# Nanobody substitutions against DNA polymerase III subunit chi

The target is DNA polymerase III subunit chi from Ectothiorhodospiraceae.

Target sequence: MAQTPRIDFYVLTTVAAAARELFCCRLTEKAYRQGYRVFILTGDKALTQALDLQLWTFRAGSFVPHATLGQADDEPVVLGEQPPRLAVDLLINLAAHCPNHWQRLSRIAEIVTQQPESLELARERFRCYRNDGAQPTYHRLAPP

Starting nanobody, numbered sequentially along the chain: EVQLVESGGGLVQAGGSLRLSCVASGISKLSAFSAWYRQPPGNERDWVATIIDGFPYRADSVKGRFTVSRDNAKNTLYLQMNSLEPEDTATYYCWDFMYRIWGQGTLVTVSS

In silico complex, binder last:
Amino acid sequence: MAQTPRIDFYVLTTVAAAARELFCCRLTEKAYRQGYRVFILTGDKALTQALDLQLWTFRAGSFVPHATLGQADDEPVVLGEQPPRLAVDLLINLAAHCPNHWQRLSRIAEIVTQQPESLELARERFRCYRNDGAQPTYHRLAPP
Amino acid sequence: EVQLVESGGGLVQAGGSLRLSCVASGISKLSAFSAWYRQPPGNERDWVATIIDGFPYRADSVKGRFTVSRDNAKNTLYLQMNSLEPEDTATYYCWDFMYRIWGQGTLVTVSS
């Protein structure tokens, strides 16, 4: 039986980049509480550093143990600019393109805003997944 | 080879109204995820409104004045623009999530 990842595009109805980062933190916390190993693919060192801090501070009372790639890769949540070599239960893709070797992942979350560049890049990623036989879906979200 | 075709633009006095239309060419249908953007002269393209599964969303700058809607029977996306202001002057573009290209645009000019 061919196995393809479950791929969900979460469409935020705002142009604010900060909403994307906040949703990433909330989704990560939810997945962590459910026992998932989560990788956040940032594609960008500045974004890795920002999210590394934001995971401690985005919500009063939050506790999401995490590390950047190459430090403590055994944490339940890992952030990095390049796709992980280790097995993860959920990859959250904040990078511009489909992750290398995405076909081997179990589950991918994509986060999209109404910024024109965000929508154009998300459309290209959606096509990338679909052209290789996956069936990505999108979900509308109200603003927080 | 789907093309998006915008229409309904033109010159209008401040306070006036226009309705823009967008259709997909051929036998293709617009997806449930479509949007309007605008590009003022000499400026970047800005988000105006999005409709997803029949639920409309609008930028703060156009709330209360613009309404996005979809007629599935006519395969047409609409933008109803009321209480137009000179700042609304722009080329308006249709966008659809399942198709690669922007529409060609329709120019709206609002005079004072």
């Amino acid at each position: 039986m061919a196995q393809t990842p479950r791929i969900d595009f979460y469409v935020l109805t705002t142009v604010a980049a900060a909403a994307r980062e906040l949703f990433c933190c909330r989704l990560t916390e939810k997945a962590y509480r459910q026992g998932y190993r989560v990788f956040i693919l940032t594609g960008d060192k500045a974004l890795t550093q920002a999210l590394d801090l934001q995971l401690w501070t985005f919500r009063a009372g939050s506790f999401v143990p995490h590390a950047t790639l190459g430090q403590a890769d055994d944490e339940p949540v890992v952030l990095g600019e390049q796709p992980p070599r280790l097995a993860v239960d959920l990859l959250i893709n904040l990078a511009a393109h489909c992750p290398n070797h995405w076909q081997r992942l179990s589950r991918i979350a994509e986060i999209v805003t109404q910024q024109p560049e965000s929508l154009e890049l998300a459309r290209e990623r959606f096509r990338c997944y679909r052209n290789d036989g996956a069936q990505p879906t999108y979900h509308r979200l109200a603003p927080p | 080879e789907v093309q998006l075709v915008e229409s309904g633009g033109g010159l209008v006095q401040a306070g006036g109204s226009l309705r823009l239309s967008c259709v997909a060419s051929g036998i293709s249908k617009l997806s449930a995820f479509s949007a309007w953007y605008r590009q003022p002269p000499g400026n970047e393209r800005d988000w105006v409104a999005t409709i997803i599964d029949g639920f409309p969303y609008r930028a703060d700058s156009v709330k209360g004045r613009f309404t996005v809607s979809r007629d599935n029977a006519k395969n047409t996306l609409y933008l109803q623009m009321n209480s137009l202001e000179p700042e609304d002057t722009a080329t308006y573009y249709c966008w659809d999530f399942m198709y690669r290209i922007w529409g060609q645009g329709t120019l709206v000019t609002v005079s004072s």

All structures here are predicted, and every binding outcome is computed from them rather than measured.

## Trial 1: F to I at position 97, R to N at position 100

The predicted effect is strongly negative, and the starting nanobody remains the working design. In CDR3, F97 rests against target R123, F126 and Y138, while R100 hydrogen-bonds to target R123 through its backbone. The variant cannot be placed reliably, and neither substitution is tested alone.

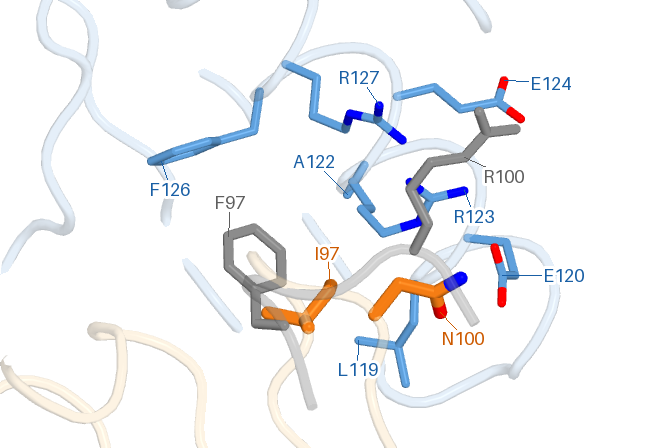
F to I at 97 and R to N at 100 near target R123, F126 and R127, with old side chains gray, new ones orange and target residues blue. Throughout, dashed lines are the polar contacts of just the one model drawn; the discussion ignores those that don't recur across predictions.

## Trial 2: A to G at position 32, R to G at position 100

The pair ranks better and is carried forward. CDR1 position 32 only grazes target Y138 in either form. G100 removes a positive charge beside target R127, and the binder's F97 and M98 gain backbone hydrogen bonds to target R123. Relieved repulsion is a plausible cause, though G32 may contribute.

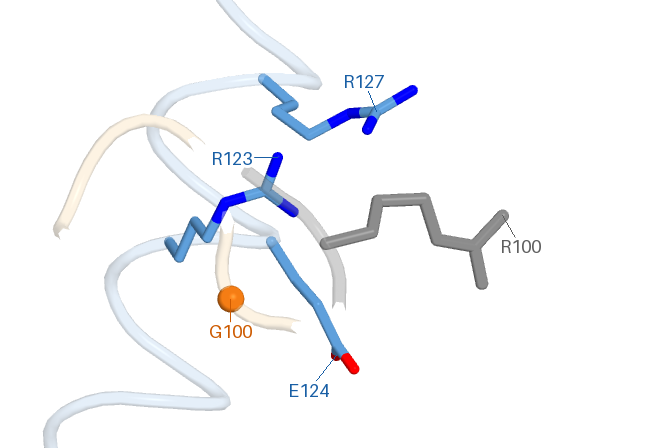
R to G at 100, with target R123, E124 and R127.

## Trial 3: F to R at position 33, D to P at position 53, Y to V at position 99

The modelled interface deteriorates sharply, leaving no dependable binding arrangement, and the working design stands. Binder D53 and Y99 make only marginal contact, whereas F33 covers target V11 and Y138. Placing a charge on that largely nonpolar patch is a likely liability, although proline could also distort CDR2.

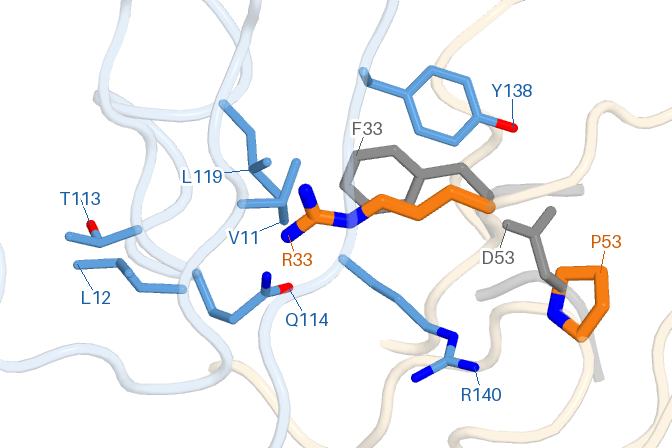
F to R at 33 and D to P at 53, overlaid on the earlier pose near target V11 and Y138.

## Trial 4: T to L at position 50, Y to A at position 57, F to S at position 97

This variant ranks far worse and is discarded. In the working design, T50 hydrogen-bonds to target Q114, Y57 lies against target T13 and P143, and F97 meets target R123, F126 and Y138. A hydroxyl partner and both rings vanish together, and the variant's placement is too uncertain to apportion the loss.

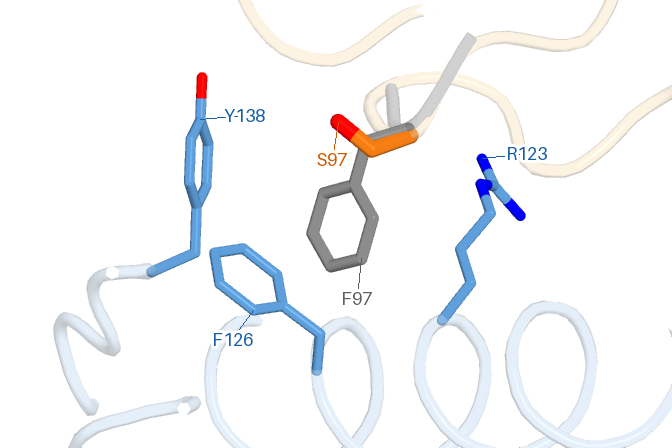
F to S at 97, overlaid on the earlier pose with target R123, F126 and Y138.

## Trial 5: Y to F at position 57, Y to D at position 99

The predicted effect is neutral, so neither is kept. Binder F57 retains target T13 and exchanges P143 for Q114 and R140, suggesting that the hydroxyl is dispensable. D99 only brushes target R127, forming no salt bridge. Backbone bonding to target R123 shifts from binder F97 and M98 to D96.

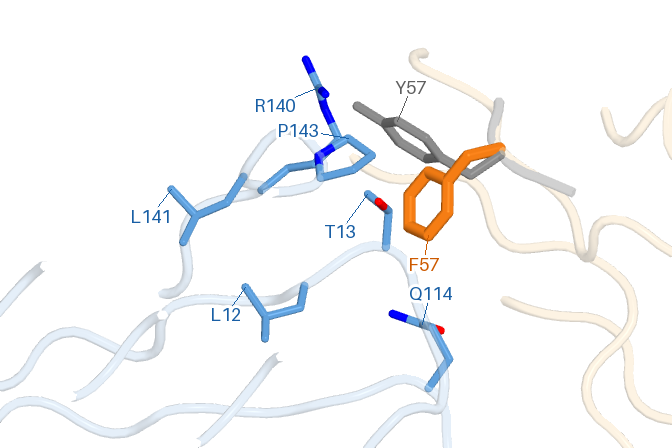
Y to F at 57, with target T13, Q114, R140 and P143.

## Trial 6: F to A at position 33, F to M at position 55

The pair ranks much worse and is dropped. Binder F33 contacts target V11 and Y138, and F55 lies against target R140. The variant has no credible placement. Alanine probably leaves a gap at 33, but the methionine's share is unknown.

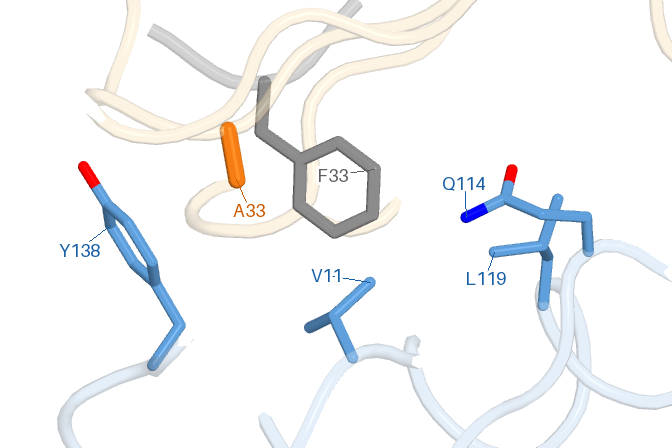
F to A at 33, with target V11, L119 and Y138.

## Trial 7: F to Q at position 97

This substitution has a large negative predicted effect and is not retained. No reliable complex emerges. Glutamine is polar and flexible, so it presumably cannot replace the flat ring that binder F97 presents to target R123, F126 and Y138. The earlier isoleucine and serine variants fit this reading.

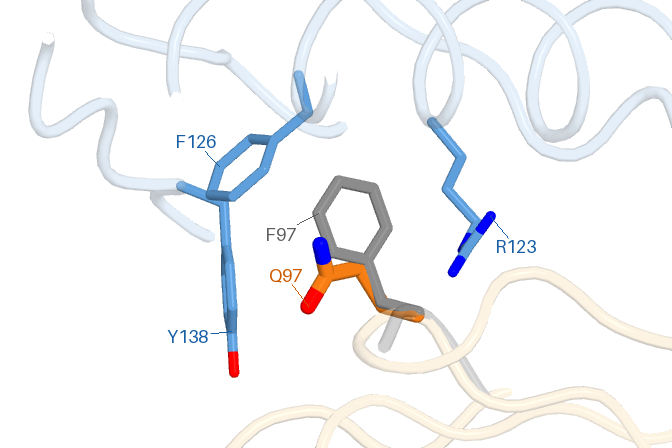
F to Q at 97, overlaid on the earlier pose with target R123, F126 and Y138.

## Trial 8: F to W at position 33

The modelled interface improves, and W33 joins the working design. Tryptophan keeps the contacts with target V11 and Y138 and also reaches target L119. Its larger ring system probably fills this hydrophobic patch more completely.

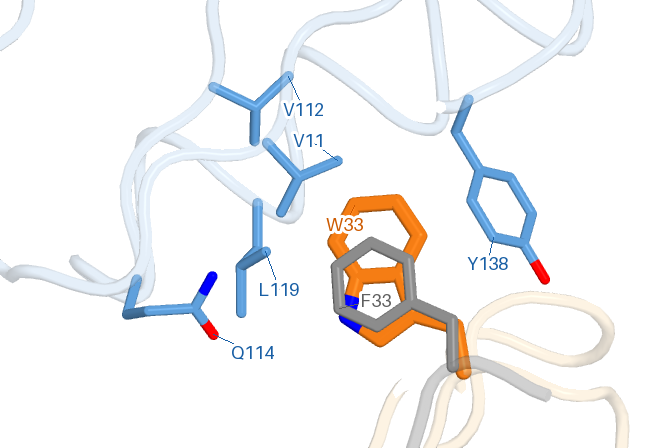
F to W at 33, with target V11, L119 and Y138.

## Trial 9: F to D at position 55, Y to S at position 99

The variant ranks worse and is set aside. Binder D55 stays against target R140 and adds a salt bridge, while position 99 remains peripheral to target R123. The contacts do not explain the decline, but a new charge pair evidently need not raise the ranking.

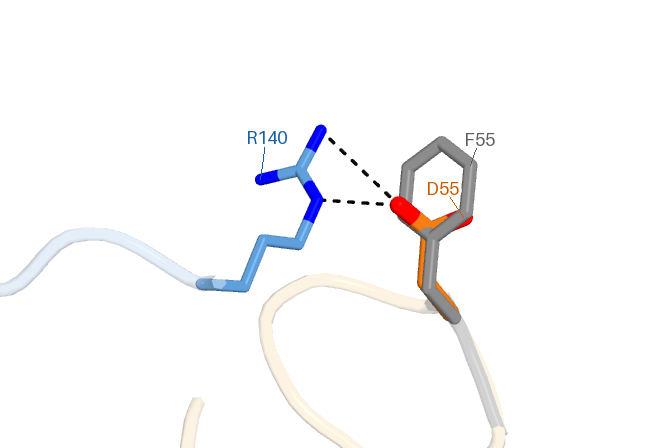
F to D at 55, with target R140.

## Trial 10: P to S at position 56

The ranking is essentially unchanged, and proline stays. Neither residue at this CDR2 position contacts the target consistently, which may explain the tolerance.

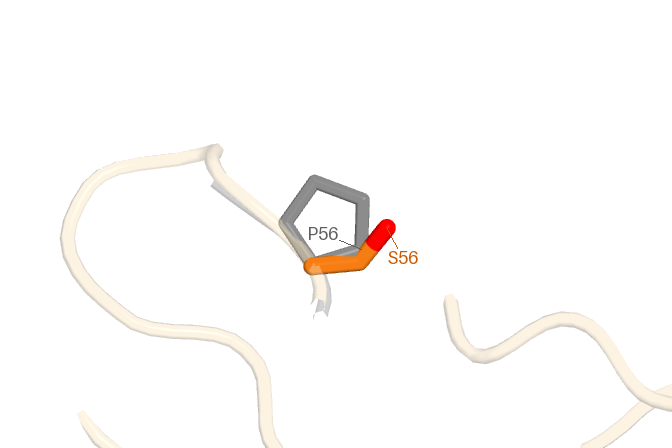
P to S at 56, with no target residue close enough to draw.

## Trial 11: W to Y at position 33, T to E at position 50

The predicted effect is heavily negative, and the working design is kept. Tyrosine offers less surface than W33 to target V11, L119 and Y138, while glutamate puts a longer, charged side chain where T50 bonds to target Q114. With no trustworthy complex, either could be responsible.

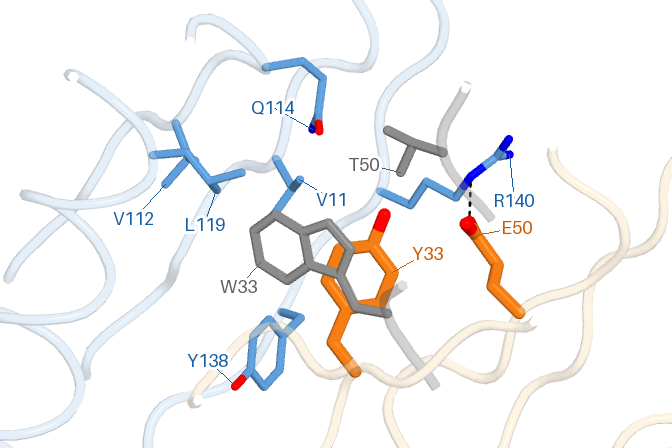
W to Y at 33 and T to E at 50, with target V11, Q114, L119 and Y138.

## Trial 12: Y to G at position 99

The modelled interface holds level, and the substitution is not adopted. Binder Y99 scarcely contacts target R123, whereas G99 makes backbone hydrogen bonds to target R123 and R127. Binder D96 and G100 also gain backbone bonds to R123 as M98 loses its own, with no clear net benefit.

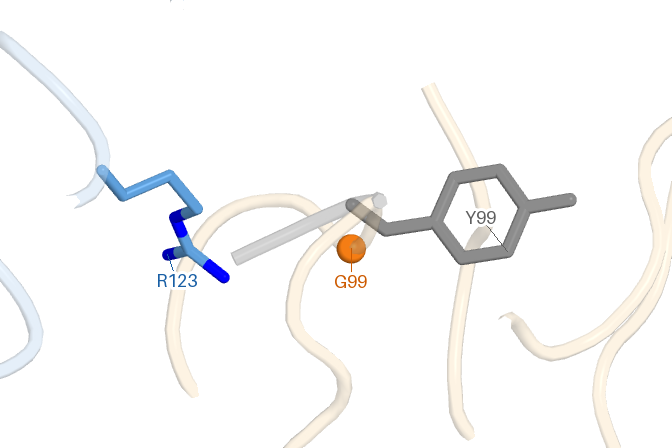
Y to G at 99, with target R123.

## Trial 13: Y to R at position 99

Arginine ranks about the same, so Y99 remains. Binder R99 bonds to target R123 through its backbone. Because such different residues fare alike, the side chain here seems to matter little.

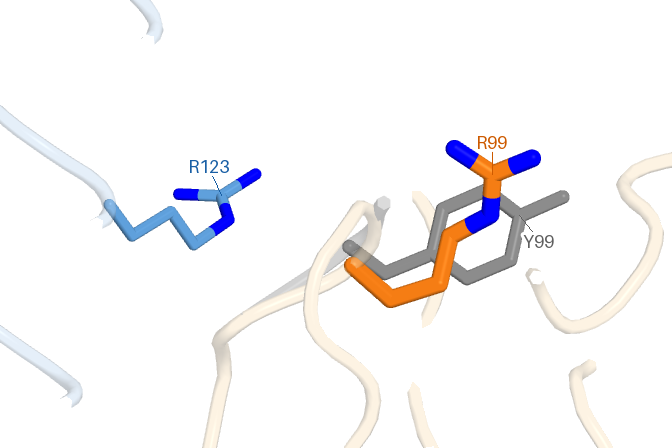
Y to R at 99, with target R123.

## Trial 14: F to S at position 55, Y to F at position 57, Y to G at position 99

The predicted effect is positive, and all three enter the working design. Binder F55 only rested on target R140, but S55 hydrogen-bonds to it through side chain and backbone, joined by the P56 backbone. F57 gives up tyrosine's bond to R140 and gains contact with target Q114. G99 again bonds to target R123 and R127.

Since F57 and G99 appeared in neutral trials, serine is a plausible source of the gain, though it is never isolated.

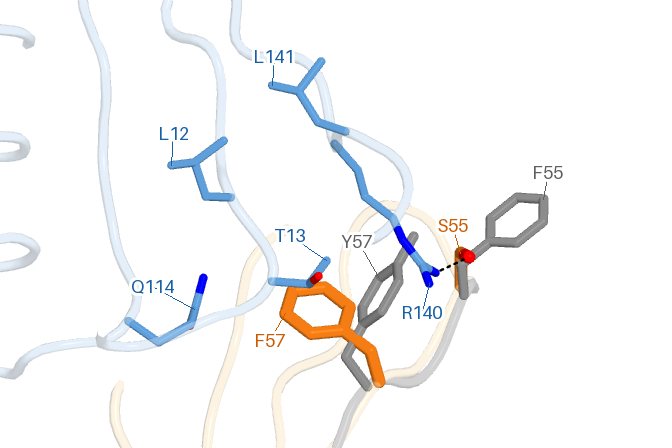
Y to F at 57 and F to S at 55, with target T13, Q114 and R140.

## Trial 15: G to I at position 32

The modelled interface deteriorates markedly, and glycine is retained. Binder I32 presses against target Y138, which G32 only skims. However, binder I52 loses its contact with Y138, and S55 loses its side-chain bond to target R140. The added bulk may displace CDR2.

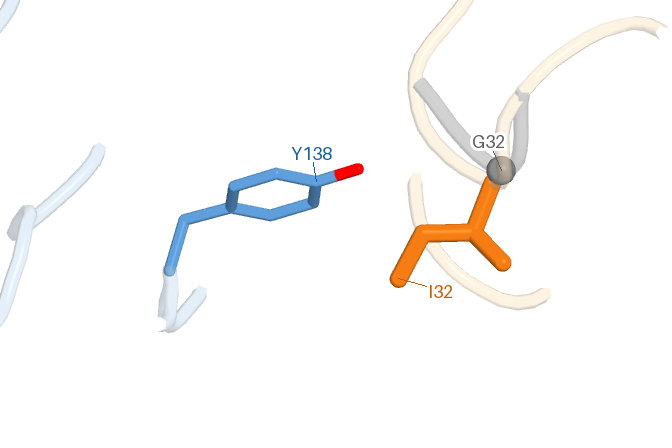
G to I at 32, with target Y138.

## Trial 16: T to I at position 50

Isoleucine ranks far worse, yields no convincing complex and is rejected. It is branched like threonine, but larger and without the hydroxyl that bonds to target Q114. A small polar residue appears necessary here, consistent with the leucine and glutamate variants.

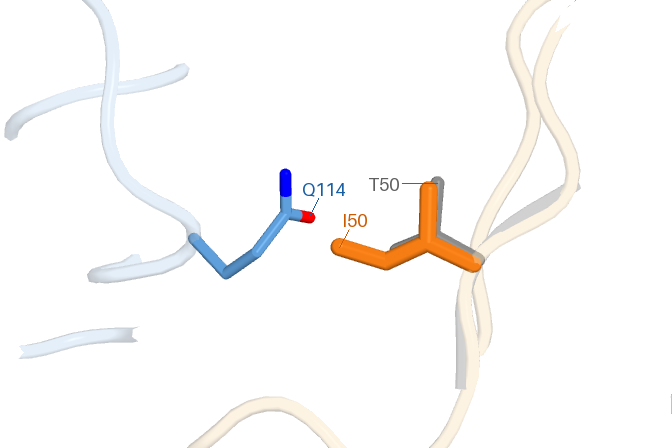
T to I at 50, overlaid on the earlier pose with target Q114.

## Final design

The best design comes from trial 14 and carries G32, W33, S55, F57, G99 and G100. It ranks far better than the start, and its interface is predicted with confidence.

Final sequence: EVQLVESGGGLVQAGGSLRLSCVASGISKLSGWSAWYRQPPGNERDWVATIIDGSPFRADSVKGRFTVSRDNAKNTLYLQMNSLEPEDTATYYCWDFMGGIWGQGTLVTVSS

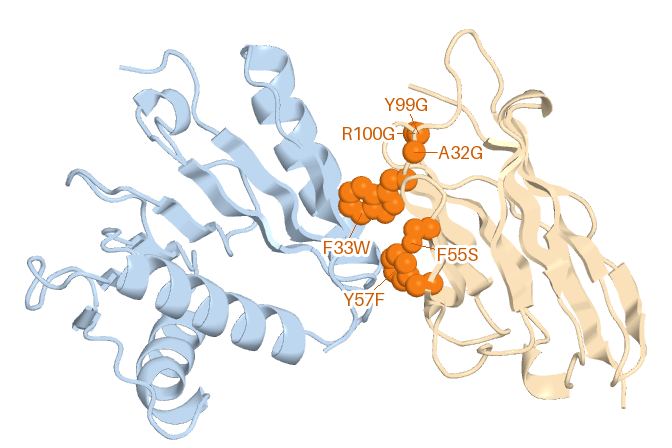
The final complex, with the target pale blue, the binder pale orange and side chains differing from the start as orange spheres.

## What the predictions favor

The predictions favor aromatic anchors on the binder: W33 against target V11, V112, L119 and Y138, and F97 against target R123, F126 and Y138. They also favor T50 as a small hydrogen-bonding partner for target Q114. Binder Y37, W47, I52 and W95 supply further contacts but are never varied.

Evidence from combined substitutions supports serine at binder 55 and a ring at 57 beside target R140, and glycine at 100, where the CDR3 backbone engages target R123. Binder position 99 is tolerant, and 56 accepts serine.

The changes to avoid are bulk at binder 32, loss of the ring at 97 and larger replacements for T50. Less certainly, the predictions disfavor small or charged residues at 33, aspartate at 55 and a positive charge at 100 beside target R127.